User: The target is a PRD domain-containing protein from Bacillota, possibly a single domain of it: MTHWAYNYQKRRSCYRLSLNYALGEKSDSKDGMKYAKMIGSIVNLVRYTLNMKMDQENIHYSRFITHVKFFVERFYADKLLSDQEKMLFEQIAHLYPQAMDVAFKIKDYIKQVHSIVIPNDELTYLAVHIHRLISYQQLK

The starting binder is this nanobody: EVQLVESGGGVVQPGGSLRLSCVASRISIEDYMMAWYRQTPGNQRDWLATILFADETVYADSVKGRFTVSRDNAKNTVYLQMNSLRPEDTALYYCRDFDYGYWGQGTLVTVSS

Predicted complex (target, then binder):
């Protein structure tokens, strides 16, 4: 078991309780588990890629987790954002190239594990949040 | 739940100006990324402008130099200043948050003589 997998398992009960509250109790056992697994995998991929320590007091880390939650909800609902914002995507990729590279690693992970190619509009949103994490980490 | 309420739309002549407002509730916009879109009948919503962290701004080519996005954190409000308006700017204008993806209900802008 890798270090990140162990830490994910220890934090899973907190994510499960928060996710169960948000999704309602009667549908939580099976859907909550797959949501928590995917959220954790994406968060840990970003943490490993950026060599980040877990910091529960970092508001930008909390906001990134929240965005990943909504992304995963759209993913399982088959409601991923469409490729309508090509110009925004291009501008964010130029402004935040390191963050976009990390977002492409998430895209590759999802293609390998779920056989689904996520659209560029989702990468735009991921990259903006990932950039905020990178910027905060660099200030220390 | 987050609510976004747009206002400031109206009828204006070509070359005129309008300032749209988007008041947010149940979030503090200070740390949120906020965007403006517009939609004409029968078409998809078009992205116009985004205000990012640290008030960095990005614009669609069609409005760059004419539109300015800004925010007032004390009023929890995002603005879209629209100058040099053209008939093709006639649309329903929406604001949107990037974190949760909520939409406002829109405010109508009509540019005609």
């Amino acid at each position: 078991m890798t270090h990140w997998a162990y830490n994910y398992q220890k934090r899973r009960s907190c994510y499960r309780l928060s996710l169960n509250y948000a999704l309602g109790e009667k549908s939580d056992s099976k859907d909550g588990m797959k949501y928590a697994k995917m959220i954790g995998s994406i968060v840990n991929l970003v943490r490993y890629t950026l060599n980040m320590k877990m910091d529960q007091e970092n508001i930008h880390y909390s906001r990134f987790i929240t965005h990943v939650k909504f992304f995963v909800e759209r993913f399982y609902a088959d409601k991923l954002l469409s490729d309508q914002e090509k110009m925004l995507f291009e501008q964010i990729a130029h402004l935040y190239p390191q963050a976009m590279d990390v977002a492409f690693k998430i895209k590759d992970y999802i293609k390998q594990v779920h056989s689904i190619v996520i659209p560029n509009d989702e990468l735009t949103y991921l990259a903006v949040h990932i950039h905020r994490l990178i910027s905060y980490q660099q200030l220390k | 739940e987050v609510q976004l309420v747009e206002s400031g739309g109206g009828v204006v002549q070509p070359g005129g100006s309008l300032r749209l407002s988007c008041v947010a509730s149940r979030i503090s916009i200070e740390d949120y990324m906020m965007a403006w879109y517009r939609q004409t009948p029968g078409n998809q919503r078009d992205w116009l402008a985004t205000i990012l962290f640290a008030d960095e701004t990005v614009y669609a080519d069609s409005v760059k130099g004419r539109f300015t996005v800004s925010r007032d954190n004390a009023k929890n409000t995002v603005y879209l200043q629209m100058n040099s308006l053209r008939p093709e700017d006639t649309a329903l204008y929406y604001c949107r948050d990037f974190d949760y993806g909520y939409w406002g209900q829109g405010t109508l802008v009509t540019v005609s003589s």

Where does it sit on the target?

Reply: The site is mostly helical. It combines a hydrophobic patch (M87, L88, I92, L95, Y96, Y125, V128), a basic and aromatic region (R63, H67, F70, R74, H129, R132) and a loop carrying L81, D83 and E85. All structures and binding outcomes here are computational estimates, not measurements. Numbering runs sequentially along each chain and follows no antibody scheme.

User: In which direction does V58L, in the binder's CDR2, push binding?

Reply: Predicted binding stays about where it is. V58 rests against target Q91, and the longer leucine also reaches I92, while the backbone of binder D99 gains a hydrogen bond to target H67. The added contacts bring no clear benefit, so the starting design remains the running best.

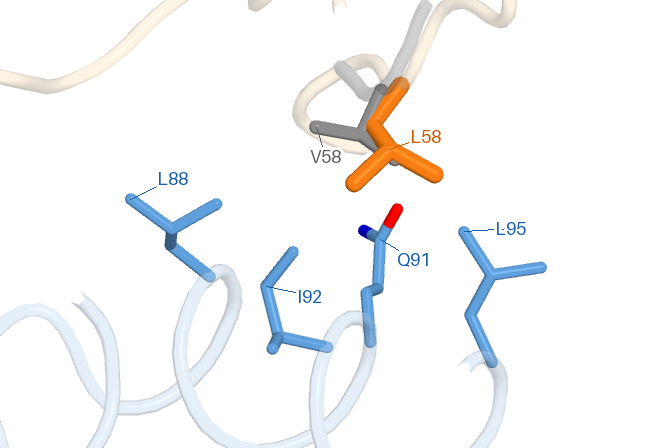
V58L beside target L88, Q91, I92 and L95, with the old side chain gray, the new one orange and target residues blue. Here and below, any dashes link polar atoms that lie close in one sampled model; some don't hold up in repeat predictions, and the text doesn't count them.

User: How would you characterise the impact of V58E/D99P on the bound state?

Reply: The modelled bound state is greatly destabilised, and no reliable pose emerges. Glutamate puts a charge where valine meets target Q91, near hydrophobic residues. Proline removes the CDR3 side chain that hydrogen-bonds to target H129 and restricts the backbone. Either change could be responsible, and neither is kept.

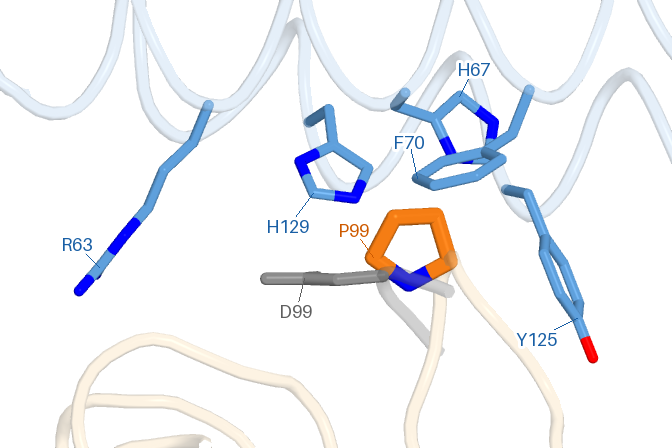
D99P laid onto the earlier pose, near target H67, F70, Y125 and H129.

User: Does F53D/R96V/Y100T make this a weaker binder?

Reply: Yes, it is predicted to be far weaker, with no dependable placement. In the running best, F53 lies against target R132, R96 hydrogen-bonds to target Y125, and Y100 contacts target T66 and F70. Shrinking all three probably strips packing from both CDR2 and CDR3, and the candidate is dropped.

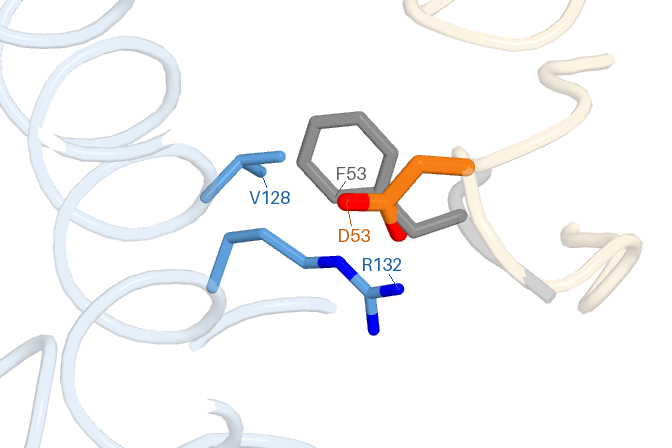
F53D superimposed on the earlier pose, with target V128 and R132.

User: Does D31Q/R96L gain or lose affinity compared with the running best?

Reply: It loses a great deal of predicted affinity, and its pose is uncertain. Glutamine in CDR1 cannot reproduce the salt bridge from D31 to target R63, nor can leucine supply the hydrogen bond from R96 to target Y125. Both losses are plausible causes, and the starting design stays.

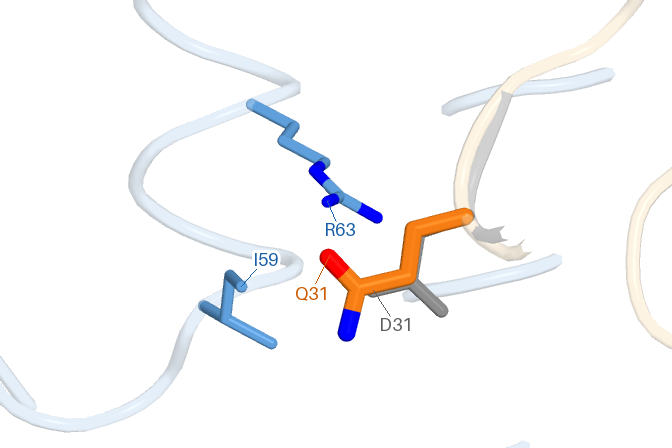
D31Q laid onto the earlier pose, beside target I59 and R63.

User: Which way does L52N push binding?

Reply: Downward, in the prediction, so it is not kept. Binder L52 nestles against target I92 and Y96, whereas the asparagine candidate has no trustworthy pose. A polar amide is probably a poor partner for that hydrophobic surface.

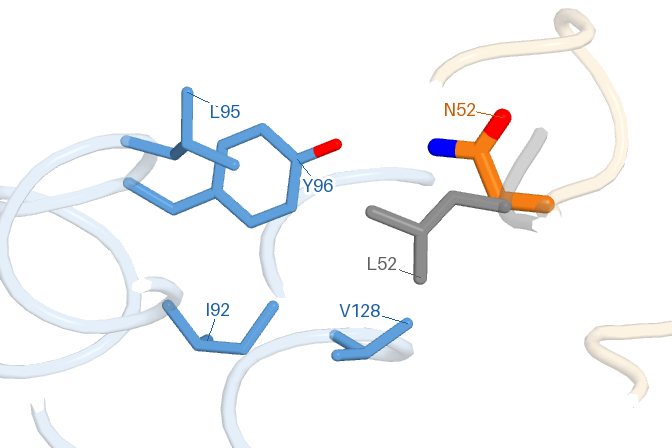
L52N overlaid on the earlier pose, among target I92, L95, Y96 and V128.

User: What does L52Y/R96L do to the bound state?

Reply: It is predicted to destabilise it severely, leaving the placement unresolved. Tyrosine may be too bulky for the space leucine occupies beside target I92 and Y96, and R96L again removes the group that bonds to target Y125. Their effects cannot be separated, and both are discarded.

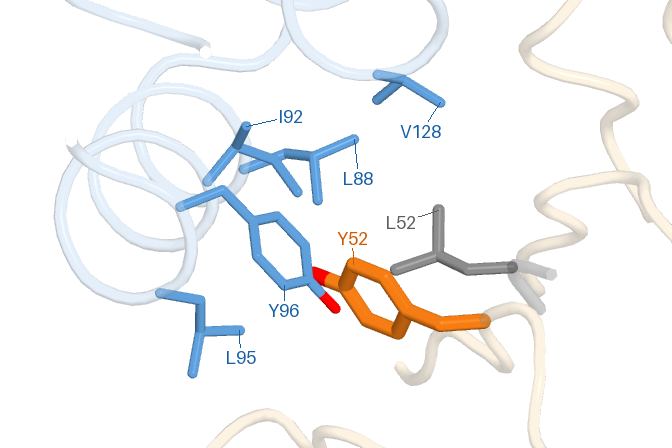
L52Y with target L88, I92, L95, Y96 and V128.

User: Does F53D alone weaken the binder?

Reply: Yes, computed binding is weaker, and the running best stands. Aspartate might seem a natural partner for target R132, but no convincing pose supports that pairing. The phenylalanine lies against the arginine, which suggests that packing matters more here than an opposite charge.

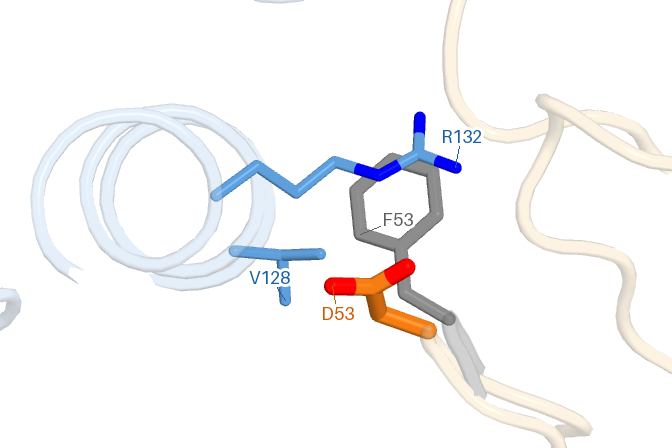
F53D next to target V128 and R132.

User: Does F53P/T57G gain or lose affinity?

Reply: It gains a great deal of predicted affinity and becomes the running best. P53 keeps the contact with target R132 and adds V128, while binder position 57 has no steady contact before or after. The pose shifts: binder E30 takes over the salt bridge to target R63 from D31, which now hydrogen-bonds to target H67, and binder D61 leaves target M87. Rigid proline and flexible glycine may reshape CDR2 for a better fit, but neither can be credited alone.

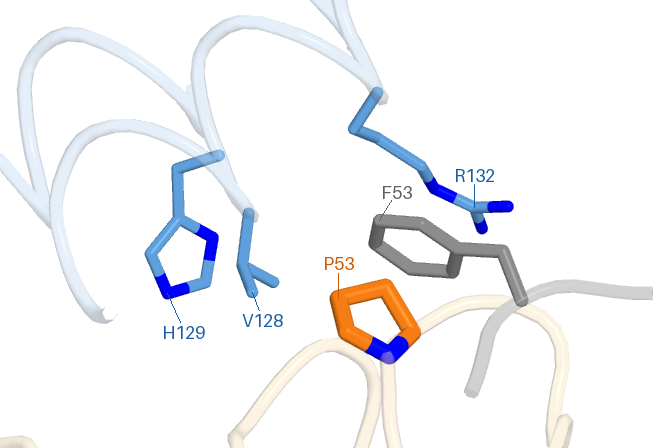
F53P with target V128, H129 and R132.

User: In which direction does L52M/Y100P move binding from there?

Reply: Sharply downward, by prediction, with no reliable pose, so neither change carries forward. Binder L52 now touches target I92, Y96 and V128, and Y100 leans on target F70. Methionine preserves hydrophobicity but alters shape, while proline removes an aromatic ring and may distort CDR3.

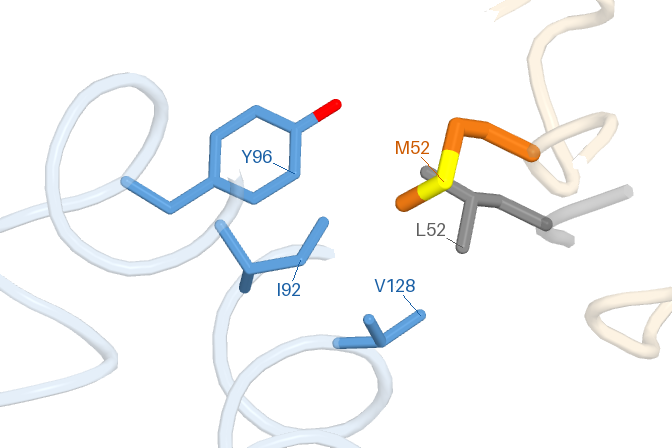
L52M among target I92, Y96 and V128.

User: How does V58F affect the bound state?

Reply: The modelled complex is strongly destabilised, so valine stays. V58 only grazes target L88, Q91 and L95, whereas phenylalanine presses against these and I92. Elsewhere, the salt bridge to target R63 reverts from binder E30 to D31, and some packing is added, but hydrogen bonds from binder D31 to target H67 and binder Y37 to target D83 disappear. The ring may nudge the binder out of a better arrangement.

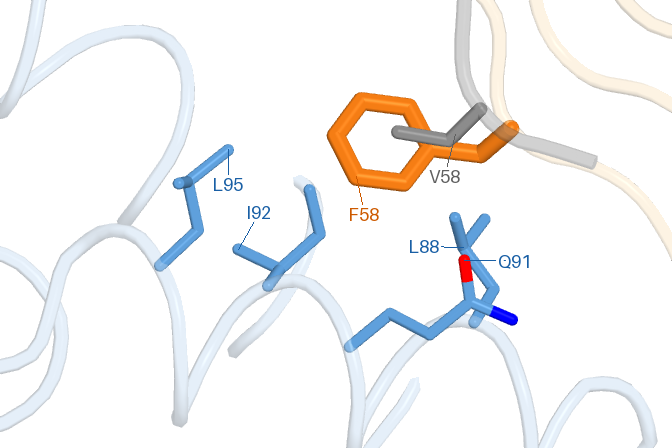
V58F beside target L88, Q91, I92 and L95.

User: Does D99S make the binder weaker?

Reply: No, it is predicted to be stronger, and D99S joins the running best. Serine retains the packing against target F70 and the backbone hydrogen bond to R74, but gives up aspartate's hydrogen bonds to target H67 and Y125. The contacts do not explain the gain, though a small neutral group may cost less to bury than a carboxylate.

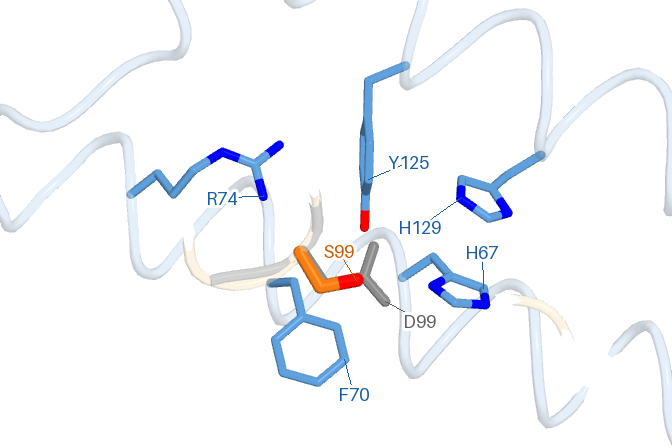
D99S with target H67, F70, R74, Y125 and H129.

User: Does M33I/L52Y/P53T gain or lose affinity against the running best?

Reply: It loses heavily in predicted affinity and is set aside, its pose undetermined. Binder M33, L52 and P53 converge on target V128 while also covering Y125, I92, Y96 and R132. Adding branching at 33 and bulk at 52 while removing proline's constraint probably disrupts this cluster.

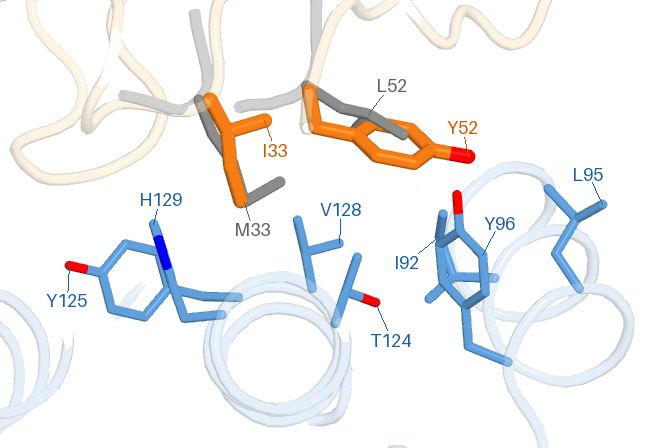
L52Y and M33I near target I92, Y96, Y125 and V128.

User: With S99 in place, which way does V58F push binding?

Reply: Steeply downward again in the model, and it is not adopted. The ring engages target L88, Q91, I92 and L95, far more closely than valine does, yet binder L52 loses target I92 and binder P53 loses target V128. Bulk at 58 seems to come at the expense of the neighbouring CDR2 fit.

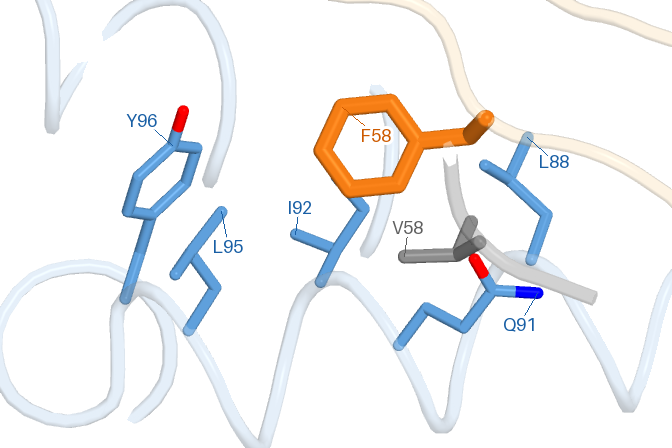
V58F among target L88, Q91, I92, L95 and Y96.

User: What is the impact of D31S/L52M/E56D on the bound state?

Reply: It is computed to be less stable, so the running best holds. Serine gives up the salt bridge from D31 to target R132 and its hydrogen bonds to H67. The shorter D56 loses the hydrogen bond to target Y96. M52 keeps leucine's partners, so the polar losses are the likelier cause, though no change is isolated.

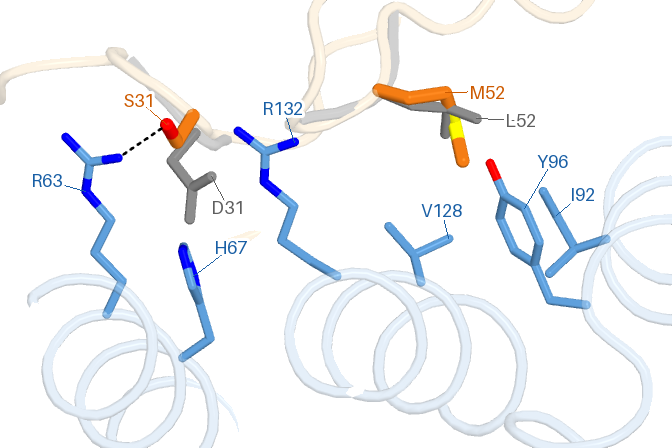
D31S and L52M with target R63, H67, I92, Y96, V128 and R132.

User: Does F98Y/Y100H/G101D make it a weaker binder?

Reply: No, a stronger one by prediction, and it becomes the running best. Y98 keeps the backbone hydrogen bond to target R74 and the contact with L81, but loses L88 and Y125. H100 sits against target F70 as tyrosine does, and D101 packs against target L81, which glycine only brushes. Binder S99 gains a hydrogen bond to target Y125 and E30 settles against target R63, while binder D31 and Y37 lose some hydrogen bonding. CDR3 may be better seated overall, but the credit belongs to the changes as a set.

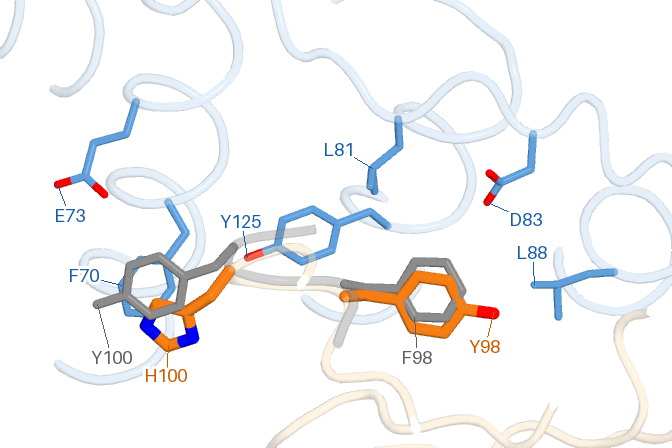
F98Y and Y100H near target F70, L81, D83, L88 and Y125.

User: Does Y32W/R96Y gain or lose affinity?

Reply: Neither; predicted affinity is roughly conserved, and the running best is unchanged. W32 extends the contact with target H67 to F70. Tyrosine at binder position 96 forfeits arginine's current salt bridge to target D83 and merely skims L81. Binder Y98 recovers target L88 and Y125, while E30 and D31 lose some contact. Gains and losses may cancel.

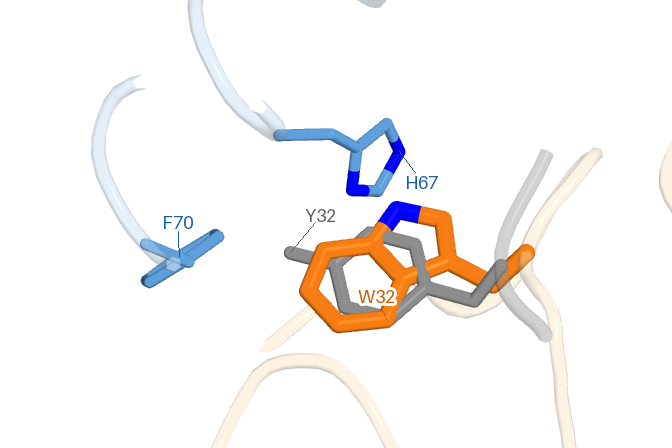
Y32W beside target H67 and F70.

User: In which direction does E30Q/S99Y push binding?

Reply: Far downward, according to the prediction, so it is rejected. Q30 loses the salt bridge to target R63. Y99 spreads across target H67, F70, Y125 and H129, trading serine's hydrogen bonds to H67 and Y125 for bonding to H129. Binder Y37 and R96 pick up target E85, but D31 loses its backbone bond to target H67. The missing charge, crowding at 99, or both could outweigh the new contacts.

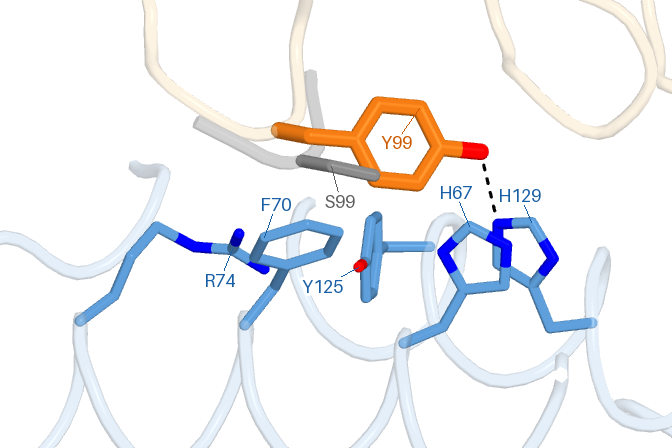
S99Y with target H67, F70, R74, Y125 and H129.

User: Which design is best overall?

Reply: The one carrying F53P/T57G/F98Y/D99S/Y100H/G101D, which has a confidently modelled interface and is predicted to bind far better than the start: EVQLVESGGGVVQPGGSLRLSCVASRISIEDYMMAWYRQTPGNQRDWLATILPADEGVYADSVKGRFTVSRDNAKNTVYLQMNSLRPEDTALYYCRDYSHDYWGQGTLVTVSS

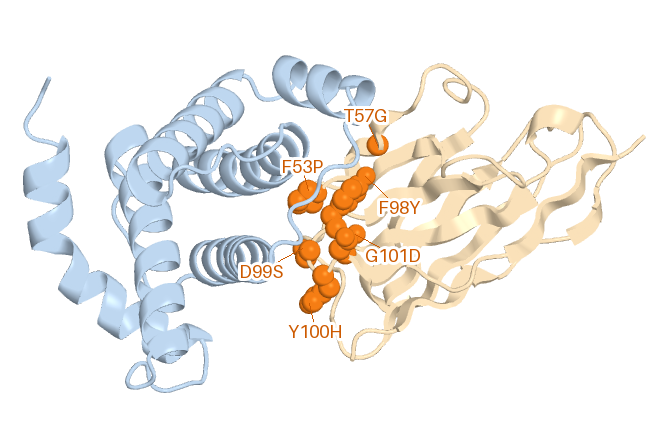
The whole final complex, with the target pale blue, the binder pale orange and side chains that differ from the start as orange spheres.

User: What does this target want from a binder?

Reply: The predictions favor acidic CDR1 residues facing its arginines, with binder E30 at target R63 and D31 at target R132, and an aromatic residue at 32 against target H67. They favor a compact hydrophobic cluster of binder M33, L52 and P53 around target V128, with P53 accompanied by G57. Nearby, binder W47 covers target M87 and L88, and E56 has the length to hydrogen-bond to target Y96.

In CDR3, they favor small, neutral S99 beside target H67, F70 and Y125, together with Y98, H100 and D101 along target F70, R74 and L81. Binder R96 pairs with target D83, although tyrosine is tolerated there alongside W32.

They disfavor phenylalanine at 58, where valine or leucine suffices, as well as asparagine at 52 and aspartate at 53. Proline at 99 or 100, tyrosine at 52 or 99, aliphatic residues at 96 and removal of the CDR1 charges also fare poorly, though only combined changes support those warnings. Extra contacts alone do not reliably improve predicted binding, especially when they displace existing ones.